Target: Retrovirus-related pol polyprotein from transposon opus, from Gastropoda (possibly a single domain of it).

Target sequence: MSQPQGESIQALLAALTSQLQSMTVQPNISAVSLKLPEFWTTSPEVWFARVEAQFGTKNISTDKTKYDYVVSALDVKTAEEVQDVLVNPPDANKYSVLKRALLKAFGKS

Starting binder, a nanobody, numbered sequentially along the chain: EVQLVESGGGLVQAGGSLRLSCVASGITIKNDLMAWYRQPPGNERDWVATIDGGEPNYADSVKGRFTVSRDNAKNTLYLQMNSLEPEDTATYYCWDVDHLIWGQGTLVTVSS

Backbone model:
């Protein structure tokens, strides 16, 4: 496991993960049935393809909701590589910014 | 080697205009997801604008006053700032999300 960059990153990840876990355990809401696999650092393109198919199937289209699901799927080492997105996300384009950053940090190029 | 360098900041009176430039070297910014951020004195860094290909988005506080654009031939991102207000005083940073690199910033001071 790589070193966490700071206590505030761990607190941010914990808070966002807790929000999403609360959504996934609520009965009678489609988000209850959605489980994302942990982010695949060795195959991020395939991971996003799978995740986006799940978003489509569950009618998850809101920028913030997609962002939150992806954040909840990151371990500390992965979050460290994209911490600028997590600490200071834009108000729009959150999902696109996070996706691009993850693909750059872990993608095949 | 790879860097983004912002310029065009300075002192301007309220109601005035400035154009910031962010020149990239060592990378090509064509079609990159890029953003402008600003950090007011003593405050956190705040999002200003994003451009994804040719699609811009703006923070509410700057909509209608600021315009982000890109010149691929010059490998440069611009921020045109009009109708400047004292609250726009900040160090402005350019960010290339596709390459995970920040510029060093350029200071804009808007006097009343």
């Amino acid at each position: 496991m790589s070193q966490p960059q700071g206590e505030s990153i761990q607190a941010l990840l914990a808070a966002l993960t807790s929000q999403l876990q609360s959504m996934t355990v609520q009965p009678n809401i489609s988000a209850v049935s959605l489980k994302l696999p942990e982010f695949w650092t060795t195959s991020p393109e395939v991971w996003f393809a799978r995740v986006e198919a799940q978003f489509g199937t569950k009618n998850i289209s809101t920028d913030k909701t997609k962002y939150d699901y992806v954040v909840s799927a990151l371990d500390v080492k992965t979050a460290e590589e994209v911490q600028d997105v997590l600490v200071n996300p834009p108000d729009a384009n959150k999902y696109s910014v996070l996706k691009r950053a993850l693909l750059k940090a872990f993608g095949k190029s | 080697e790879v860097q983004l360098v912002e310029s065009g900041g300075g002192l301007v009176q309220a109601g005035g205009s400035l154009r910031l430039s962010c020149v990239a070297s060592g990378i090509t910014i064509k079609n990159d997801l890029m953003a402008w951020y600003r950090q007011p004195p003593g405050n956190e860094r705040d999002w200003v604008a994003t451009i994804d290909g040719g699609e811009p988005n703006y923070a509410d506080s700057v909509k209608g006053r600021f315009t982000v654009s890109r010149d691929n031939a010059k490998n440069t991102l611009y921020l045109q700032m009009n109708s400047l207000e004292p609250e726009d005083t900040a160090t402005y940073y350019c960010w290339d999300v596709d390459h995970l690199i920040w510029g060093q910033g350029t200071l804009v001071t808007v006097s009343s």

Both the structures and the outcomes below are computed views of the interface, not laboratory measurements.

## Round 1: D98S and H99D

Should D98S and H99D be made together, recognition of the target is predicted to improve. Both positions lie in CDR3. Asp98 forms a salt bridge with the target's Arg100, and Ser98 keeps only a hydrogen bond to it. His99 makes little contact with the target's Lys104, whereas Asp99 forms a salt bridge with it. The new pairing of opposite charges at Lys104 may outweigh the weaker link to Arg100, but the two mutations are not separated here. Both carry forward, so the best design so far has Ser98 and Asp99.

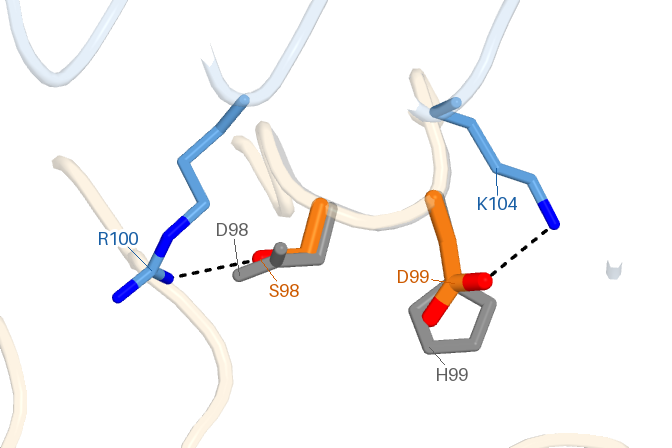
Close-up of D98S and H99D with the target's Arg100 and Lys104, the old side chains in gray, the new ones in orange and the target's residues in blue. Only one of the repeated predictions is pictured each time, with dashes for its possible hydrogen bonds; the text follows the consensus of the predictions, so the two can differ.

## Round 2: V97L, S98D and L100D

Taken on its own, the V97L, S98D and L100D variant is predicted to bind the target less tightly than the best design so far. All three mutations are in CDR3. Leu97 still rests against the target's Val97, as the binder's Val97 does, and Asp98 regains a salt bridge with Arg100. Leu100, however, covers the target's Ala101, Lys104 and Ala105, and Asp100 instead sits near the target's Asp84, a like charge. Contacts made by the binder's Leu33, Arg45 and Asn57 also thin out. Repulsion at Asp84 is a plausible cause, though the mutations come as a set. None is kept.

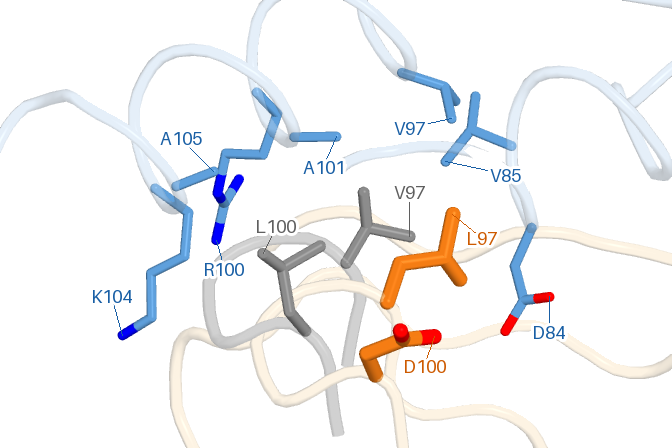
Close-up of V97L and L100D with the target's Asp84, Val85, Val97, Arg100, Ala101, Lys104 and Ala105.

## Round 3: V97I

The modeled complex suggests that V97I, versus the best design so far, loosens binding to the target. This CDR3 residue touches the target's Val97 before and after the change, and no other contact shifts. Isoleucine is only slightly larger than valine and just as nonpolar, so the contacts do not explain the predicted loss. Val97 stays in the binder.

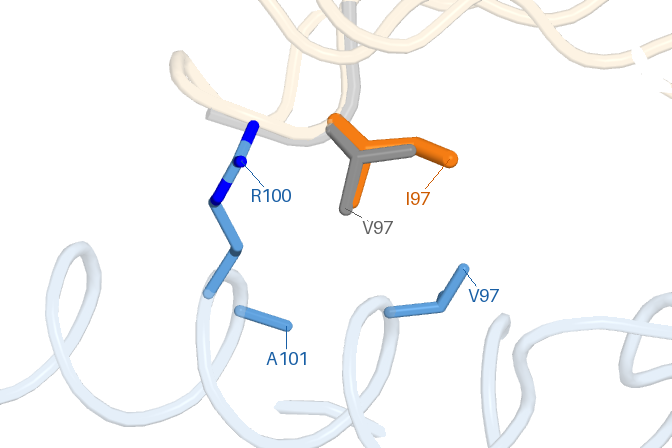
Close-up of V97I with the target's Val97, Arg100 and Ala101.

## Round 4: V97A

Should V97A be made, recognition of the target is predicted to deteriorate sharply. The binder's Val97 lies against the target's Val97, while the model cannot settle on a placement for Ala97. Alanine is nonpolar too, but much smaller, and it probably leaves too little surface to hold this part of CDR3 against the target. The best design so far keeps Val97.

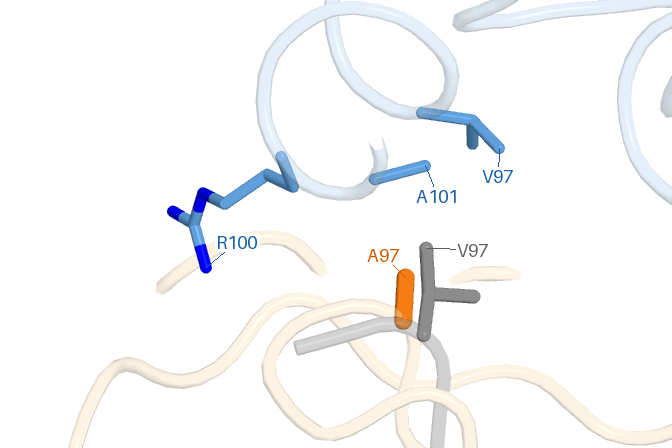
Close-up of V97A with the target's Val97, Arg100 and Ala101.

## Round 5: T50I

Taken alone, the T50I variant is predicted to bind the target more tightly than the best design so far. Thr50, in CDR2, has only a slight contact with the target's Asn93. Ile50 lies against both Pro90 and Asn93. Nearby, the binder's Trp47 gains a hydrogen bond to the target's Asp91, while Tyr37 gives up its packing against Asn88. The larger, fully nonpolar side chain probably suits the surface around Pro90 better than threonine does. Ile50 joins Ser98 and Asp99 in the best design so far.

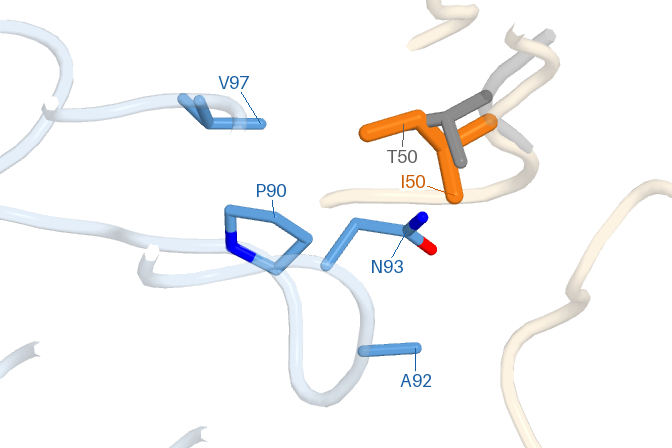
Close-up of T50I with the target's Pro90, Ala92, Asn93 and Val97.

## Round 6: L33Q

The modeled complex suggests that L33Q, versus the best design so far, greatly loosens binding to the target. Leu33, in CDR1, covers the target's Ser96, Val97 and Arg100. Gln33 still touches Val97 and Arg100 and adds a hydrogen bond to Ser96. Elsewhere, Tyr37 regains its packing against Asn88, but the binder loses Trp47's hydrogen bond to Asp91, Ile50's contact with Pro90 and Ser98's hydrogen bond to Arg100. A polar side chain appears to be a poor substitute for leucine here, even with a new hydrogen bond. Leu33 remains.

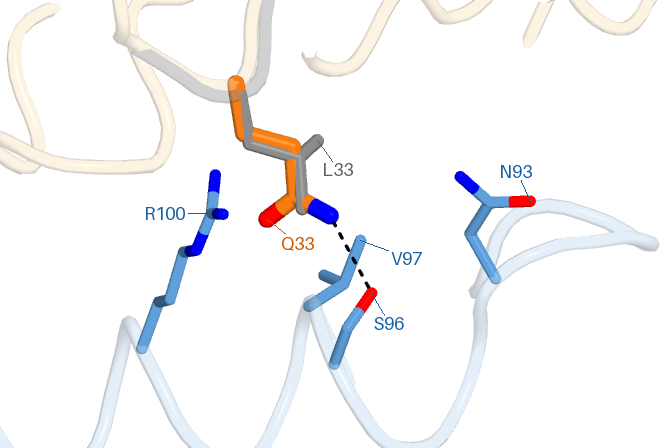
Close-up of L33Q with the target's Asn93, Ser96, Val97 and Arg100.

## Round 7: N57D

Should N57D be made, recognition of the target is predicted to deteriorate sharply. Asn57, in CDR2, rests on the target's Ala92 and hydrogen-bonds to Asn93. Asp57 is almost the same size, yet the model gives it no dependable position. The main difference is a negative charge in place of a neutral amide, and that charge is probably unwelcome beside Ala92 and Asn93, neither of which can offset it. Asn57 is retained.

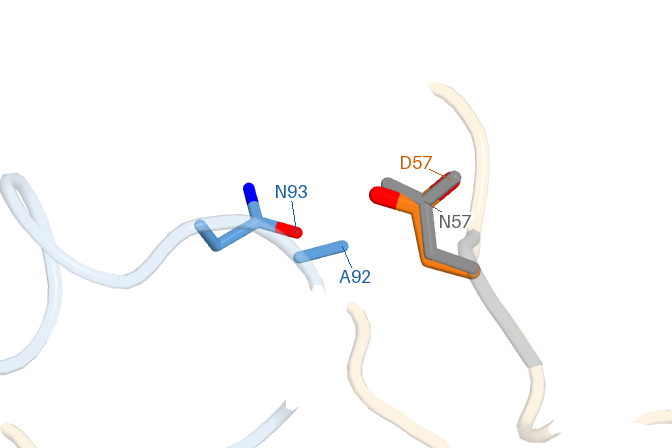
Close-up of N57D, the variant laid onto the earlier design's pose, with the target's Ala92 and Asn93.

## Round 8: N57E

Taken alone, the N57E variant is predicted to bind the target far less tightly than the best design so far. Asn57 again starts with its contact on the target's Ala92 and its hydrogen bond to Asn93, and Glu57 has no reliable placement from which to replace them. Glutamate is both longer than asparagine and negatively charged, and either property could be at fault. The design carried forward still has Asn57.

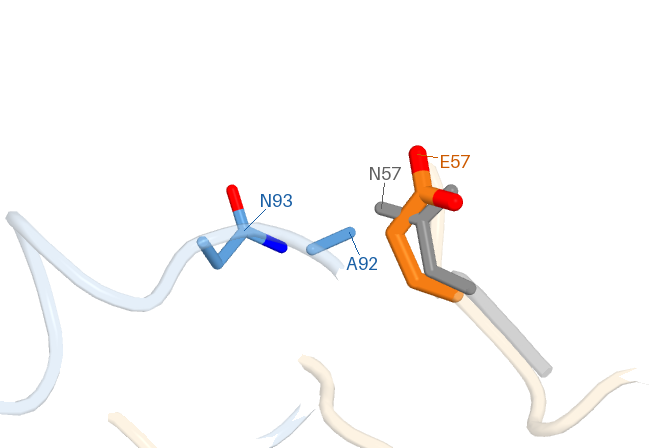
Close-up of N57E with the target's Ala92 and Asn93.

## Round 9: D32E and L100E

The modeled complex suggests that D32E and L100E together, versus the best design so far, greatly loosen binding to the target. Asp32, in CDR1, only grazes the target's Arg100. Leu100, in CDR3, covers Ala101, Lys104 and Ala105. Neither glutamate is placed with confidence. Losing leucine's nonpolar surface is the likelier problem, since Asp32 contributes little contact to begin with, but the pair is not separated. Neither mutation is kept.

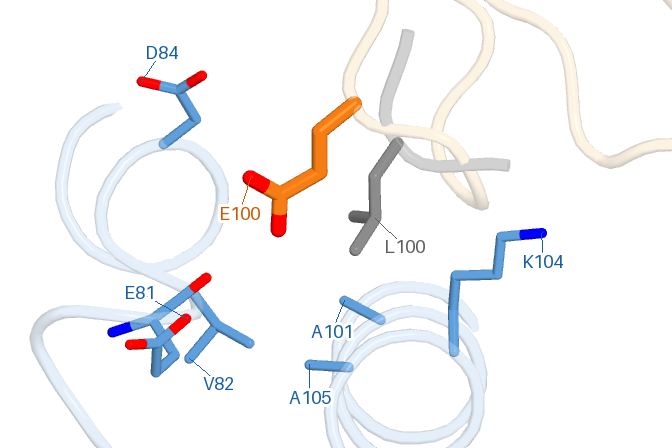
Close-up of L100E with the target's Glu81, Val82, Asp84, Ala101, Lys104 and Ala105.

## Round 10: L33G and N57V

Should L33G and N57V be made together, recognition of the target is predicted to deteriorate sharply. Leu33 covers the target's Ser96, Val97 and Arg100, and Asn57 touches Ala92 and hydrogen-bonds to Asn93. Neither replacement settles into a clear position. Glycine has no side chain to cover that surface, and valine cannot form a side-chain hydrogen bond, so each may do harm, in shares that remain unknown. Leu33 and Asn57 both stay.

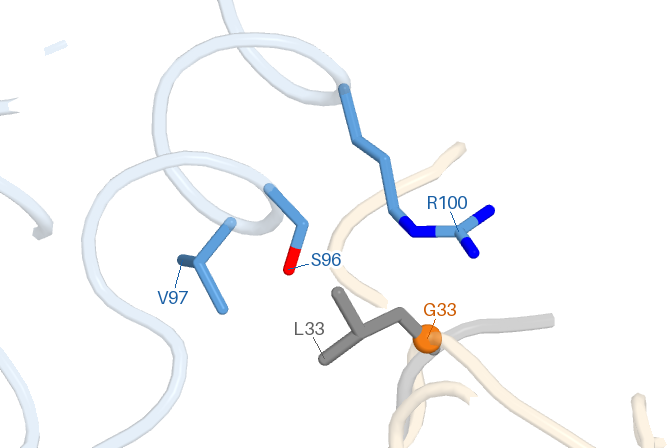
Close-up of L33G with the target's Ser96, Val97 and Arg100.

## Round 11: L33E and D52E

Taken on its own, the L33E and D52E variant is predicted to bind the target far less tightly than the best design so far. Leu33 supplies nonpolar contact in CDR1, and Asp52, in CDR2, forms a salt bridge with the target's Arg100. The model is unsure where either glutamate goes. D52E keeps the charge but lengthens the side chain, while L33E puts a charge where leucine was. The second change looks more disruptive, though this variant cannot prove it. The best design so far is unchanged.

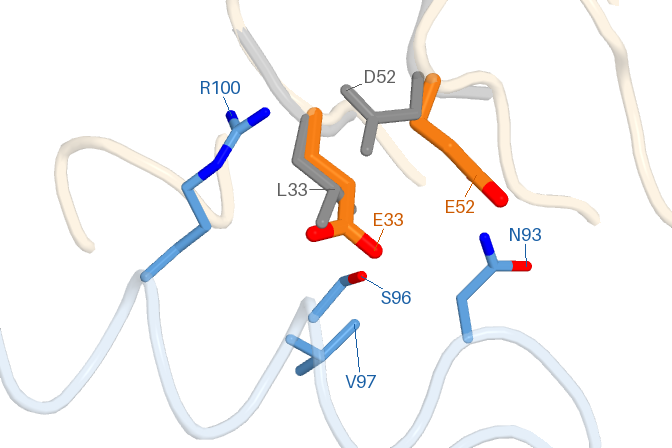
Close-up of L33E and D52E, the variant laid onto the earlier design's pose, with the target's Asn93, Ser96, Val97 and Arg100.

## Round 12: N57T

The modeled complex suggests that N57T, versus the best design so far, greatly loosens binding to the target. Thr57 keeps the hydrogen bond to the target's Asn93 but loses asparagine's contact with Ala92. Elsewhere, Tyr37 packs against Asn88 and Asp99 against Lys104, while the backbone hydrogen bond from the binder's Arg45 to Asn88 disappears. The hydrogen bond to Asn93 is evidently not enough by itself, and the smaller threonine may reach too little of Ala92. Asn57 is kept.

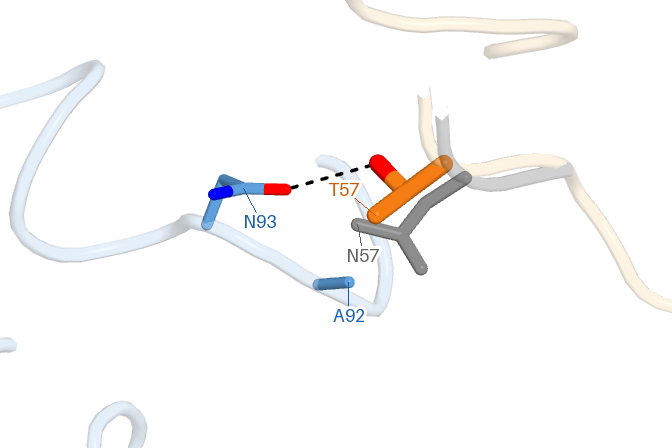
Close-up of N57T with the target's Ala92 and Asn93.

## Round 13: D32T and N57P

Should D32T and N57P be made together, recognition of the target is predicted to deteriorate sharply. Asp32 makes only marginal contact with the target's Arg100, whereas Asn57 holds Ala92 and Asn93. Neither new side chain has a trustworthy position. Proline cannot supply asparagine's side-chain hydrogen bond, which probably matters, although D32T may add to the loss. Both original residues remain.

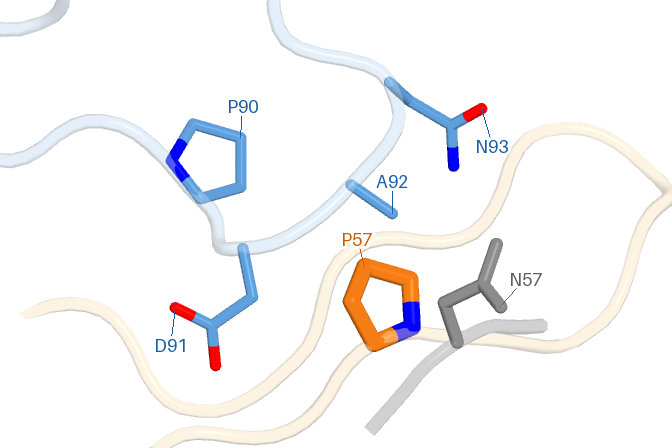
Close-up of N57P with the target's Pro90, Asp91, Ala92 and Asn93.

## Round 14: I50Q

Taken alone, the I50Q variant is predicted to bind the target far less tightly than the best design so far. Ile50 lies against the target's Pro90 and Asn93. Gln50 keeps the Pro90 contact and gains a hydrogen bond to the backbone of Ala92, but its contact with Asn93 goes, as does Trp47's hydrogen bond to Asp91. As with L33Q, a new hydrogen bond does not make up for replacing a nonpolar side chain with a polar one. Ile50 stays.

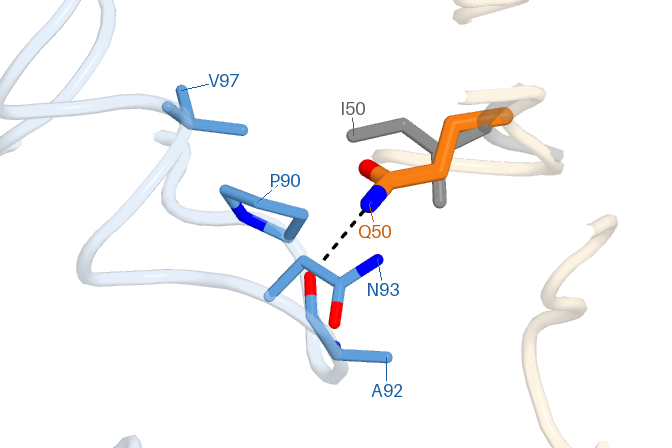
Close-up of I50Q with the target's Pro90, Ala92, Asn93 and Val97.

## Round 15: I50T and D52F

The modeled complex suggests that I50T and D52F together, versus the best design so far, greatly loosen binding to the target. I50T undoes the mutation from round 5, and D52F removes the negative charge that pairs with the target's Arg100. Neither new side chain is placed clearly. Losing that salt bridge probably adds to the cost of giving up Ile50, but D52F is not tested alone. Ile50 and Asp52 are retained.

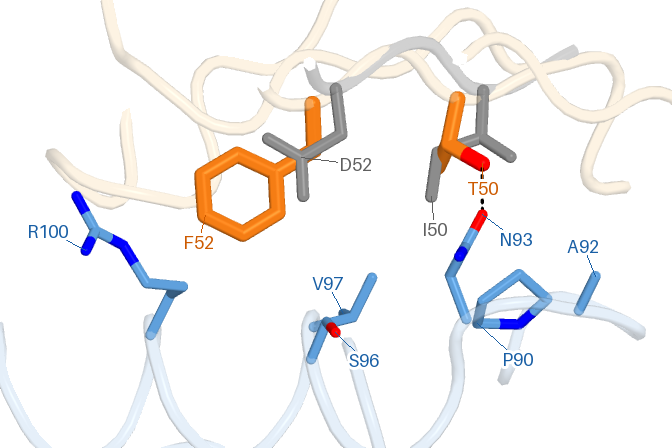
Close-up of I50T and D52F with the target's Pro90, Ala92, Asn93, Ser96, Val97 and Arg100.

## Round 16: N57S and L100E

Should N57S and L100E be made together, recognition of the target is predicted to deteriorate sharply. Asn57 provides the contact with the target's Ala92 and the hydrogen bond to Asn93, and Leu100 covers Ala101, Lys104 and Ala105. The positions of Ser57 and Glu100 are both uncertain. Serine is smaller than asparagine, and glutamate trades a nonpolar side chain for a charged one, so both may contribute. Neither is carried forward.

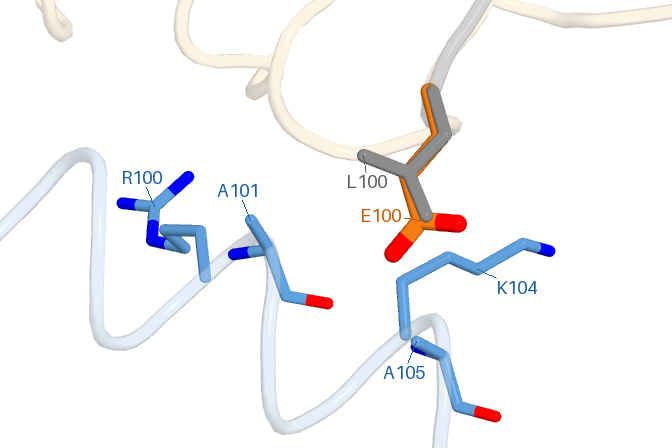
Close-up of L100E, the variant laid onto the earlier design's pose, with the target's Arg100, Ala101, Lys104 and Ala105.

## Round 17: G54D, V97I and S98D

Taken on its own, the G54D, V97I and S98D variant is predicted to bind the target more tightly than the best design so far. Position 54, in CDR2, has no lasting contact with the target as either glycine or aspartate. Ile97 touches the target's Val97, Arg100 and Ala101, where Val97 reached only the first. Asp98 replaces serine's hydrogen bond to Arg100 with a salt bridge and also packs against it. The restored charge pairing is a likely help, but credit cannot be divided among the three. V97I alone is predicted to be harmful in round 3, before Ile50 is present, so its effect may depend on its surroundings. All three mutations carry forward.

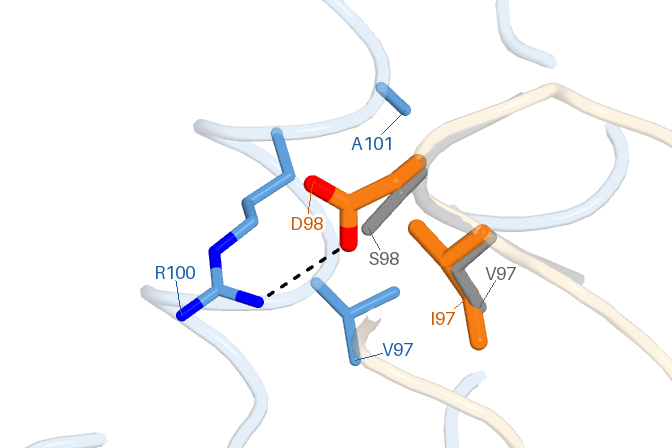
Close-up of V97I and S98D with the target's Val97, Arg100 and Ala101.

## Round 18: L33K, D99E and L100P

The modeled complex suggests that L33K, D99E and L100P together, versus the best design so far, greatly loosen binding to the target. Leu33 and Leu100 supply nonpolar contact, and Asp99 forms a salt bridge with the target's Lys104. None of the three replacements has a well-defined position. Lys33 would bring a positive charge to a site beside the target's Arg100, a probable source of repulsion, but the other two changes may matter as much. None is kept.

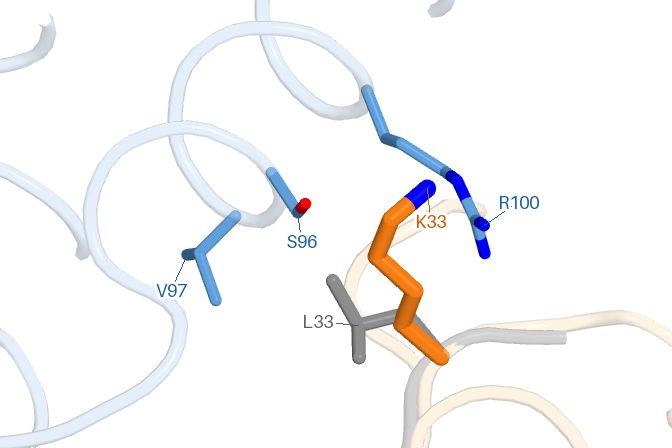
Close-up of L33K, the variant laid onto the earlier design's pose, with the target's Ser96, Val97 and Arg100.

## The overall best design

The best design overall is the one from round 17, predicted to bind far more tightly than the starting binder. It differs from the start by T50I, G54D, V97I and H99D, and position 98 is aspartate again.

Final sequence: EVQLVESGGGLVQAGGSLRLSCVASGITIKNDLMAWYRQPPGNERDWVAIIDGDEPNYADSVKGRFTVSRDNAKNTLYLQMNSLEPEDTATYYCWDIDDLIWGQGTLVTVSS

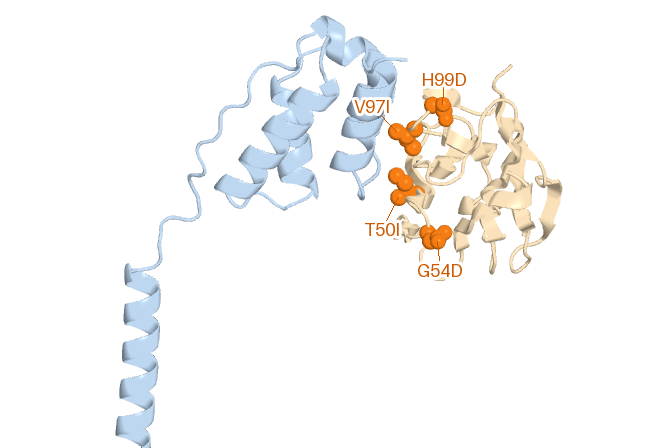
The whole final complex, with the target in pale blue, the binder in pale orange and the side chains that differ from the start shown as orange spheres.

## What this target wants from a binder

The predictions favor nonpolar side chains at binder positions 33, 50, 97 and 100. Leucine suits position 33: glutamine alone is predicted to be very costly, and glycine, glutamate and lysine fare badly in combinations. At position 50, isoleucine is favored over threonine and glutamine. Position 97 needs more bulk than alanine, but the choice between valine and isoleucine seems to depend on the surrounding residues. Leucine is the safe choice at position 100, where aspartate, glutamate and proline appear only in losing combinations.

Acidic side chains suit the positions facing the target's basic residues. Asp52 and Asp98 pair with Arg100, and Asp99 pairs with Lys104. The support is indirect, because no change at these three positions is tested alone.

Asn57 looks hardest to replace. Aspartate, glutamate and threonine each fail alone, and valine, proline and serine fail in company. The predictions favor a neutral side chain that both touches Ala92 and hydrogen-bonds to Asn93.

The main things to avoid are polar or charged replacements for the nonpolar contacts, an acid near the target's Asp84, and trust in a single new hydrogen bond to repay lost nonpolar surface. The value of Asp54 remains open, since it has no steady contact and arrives with two other mutations.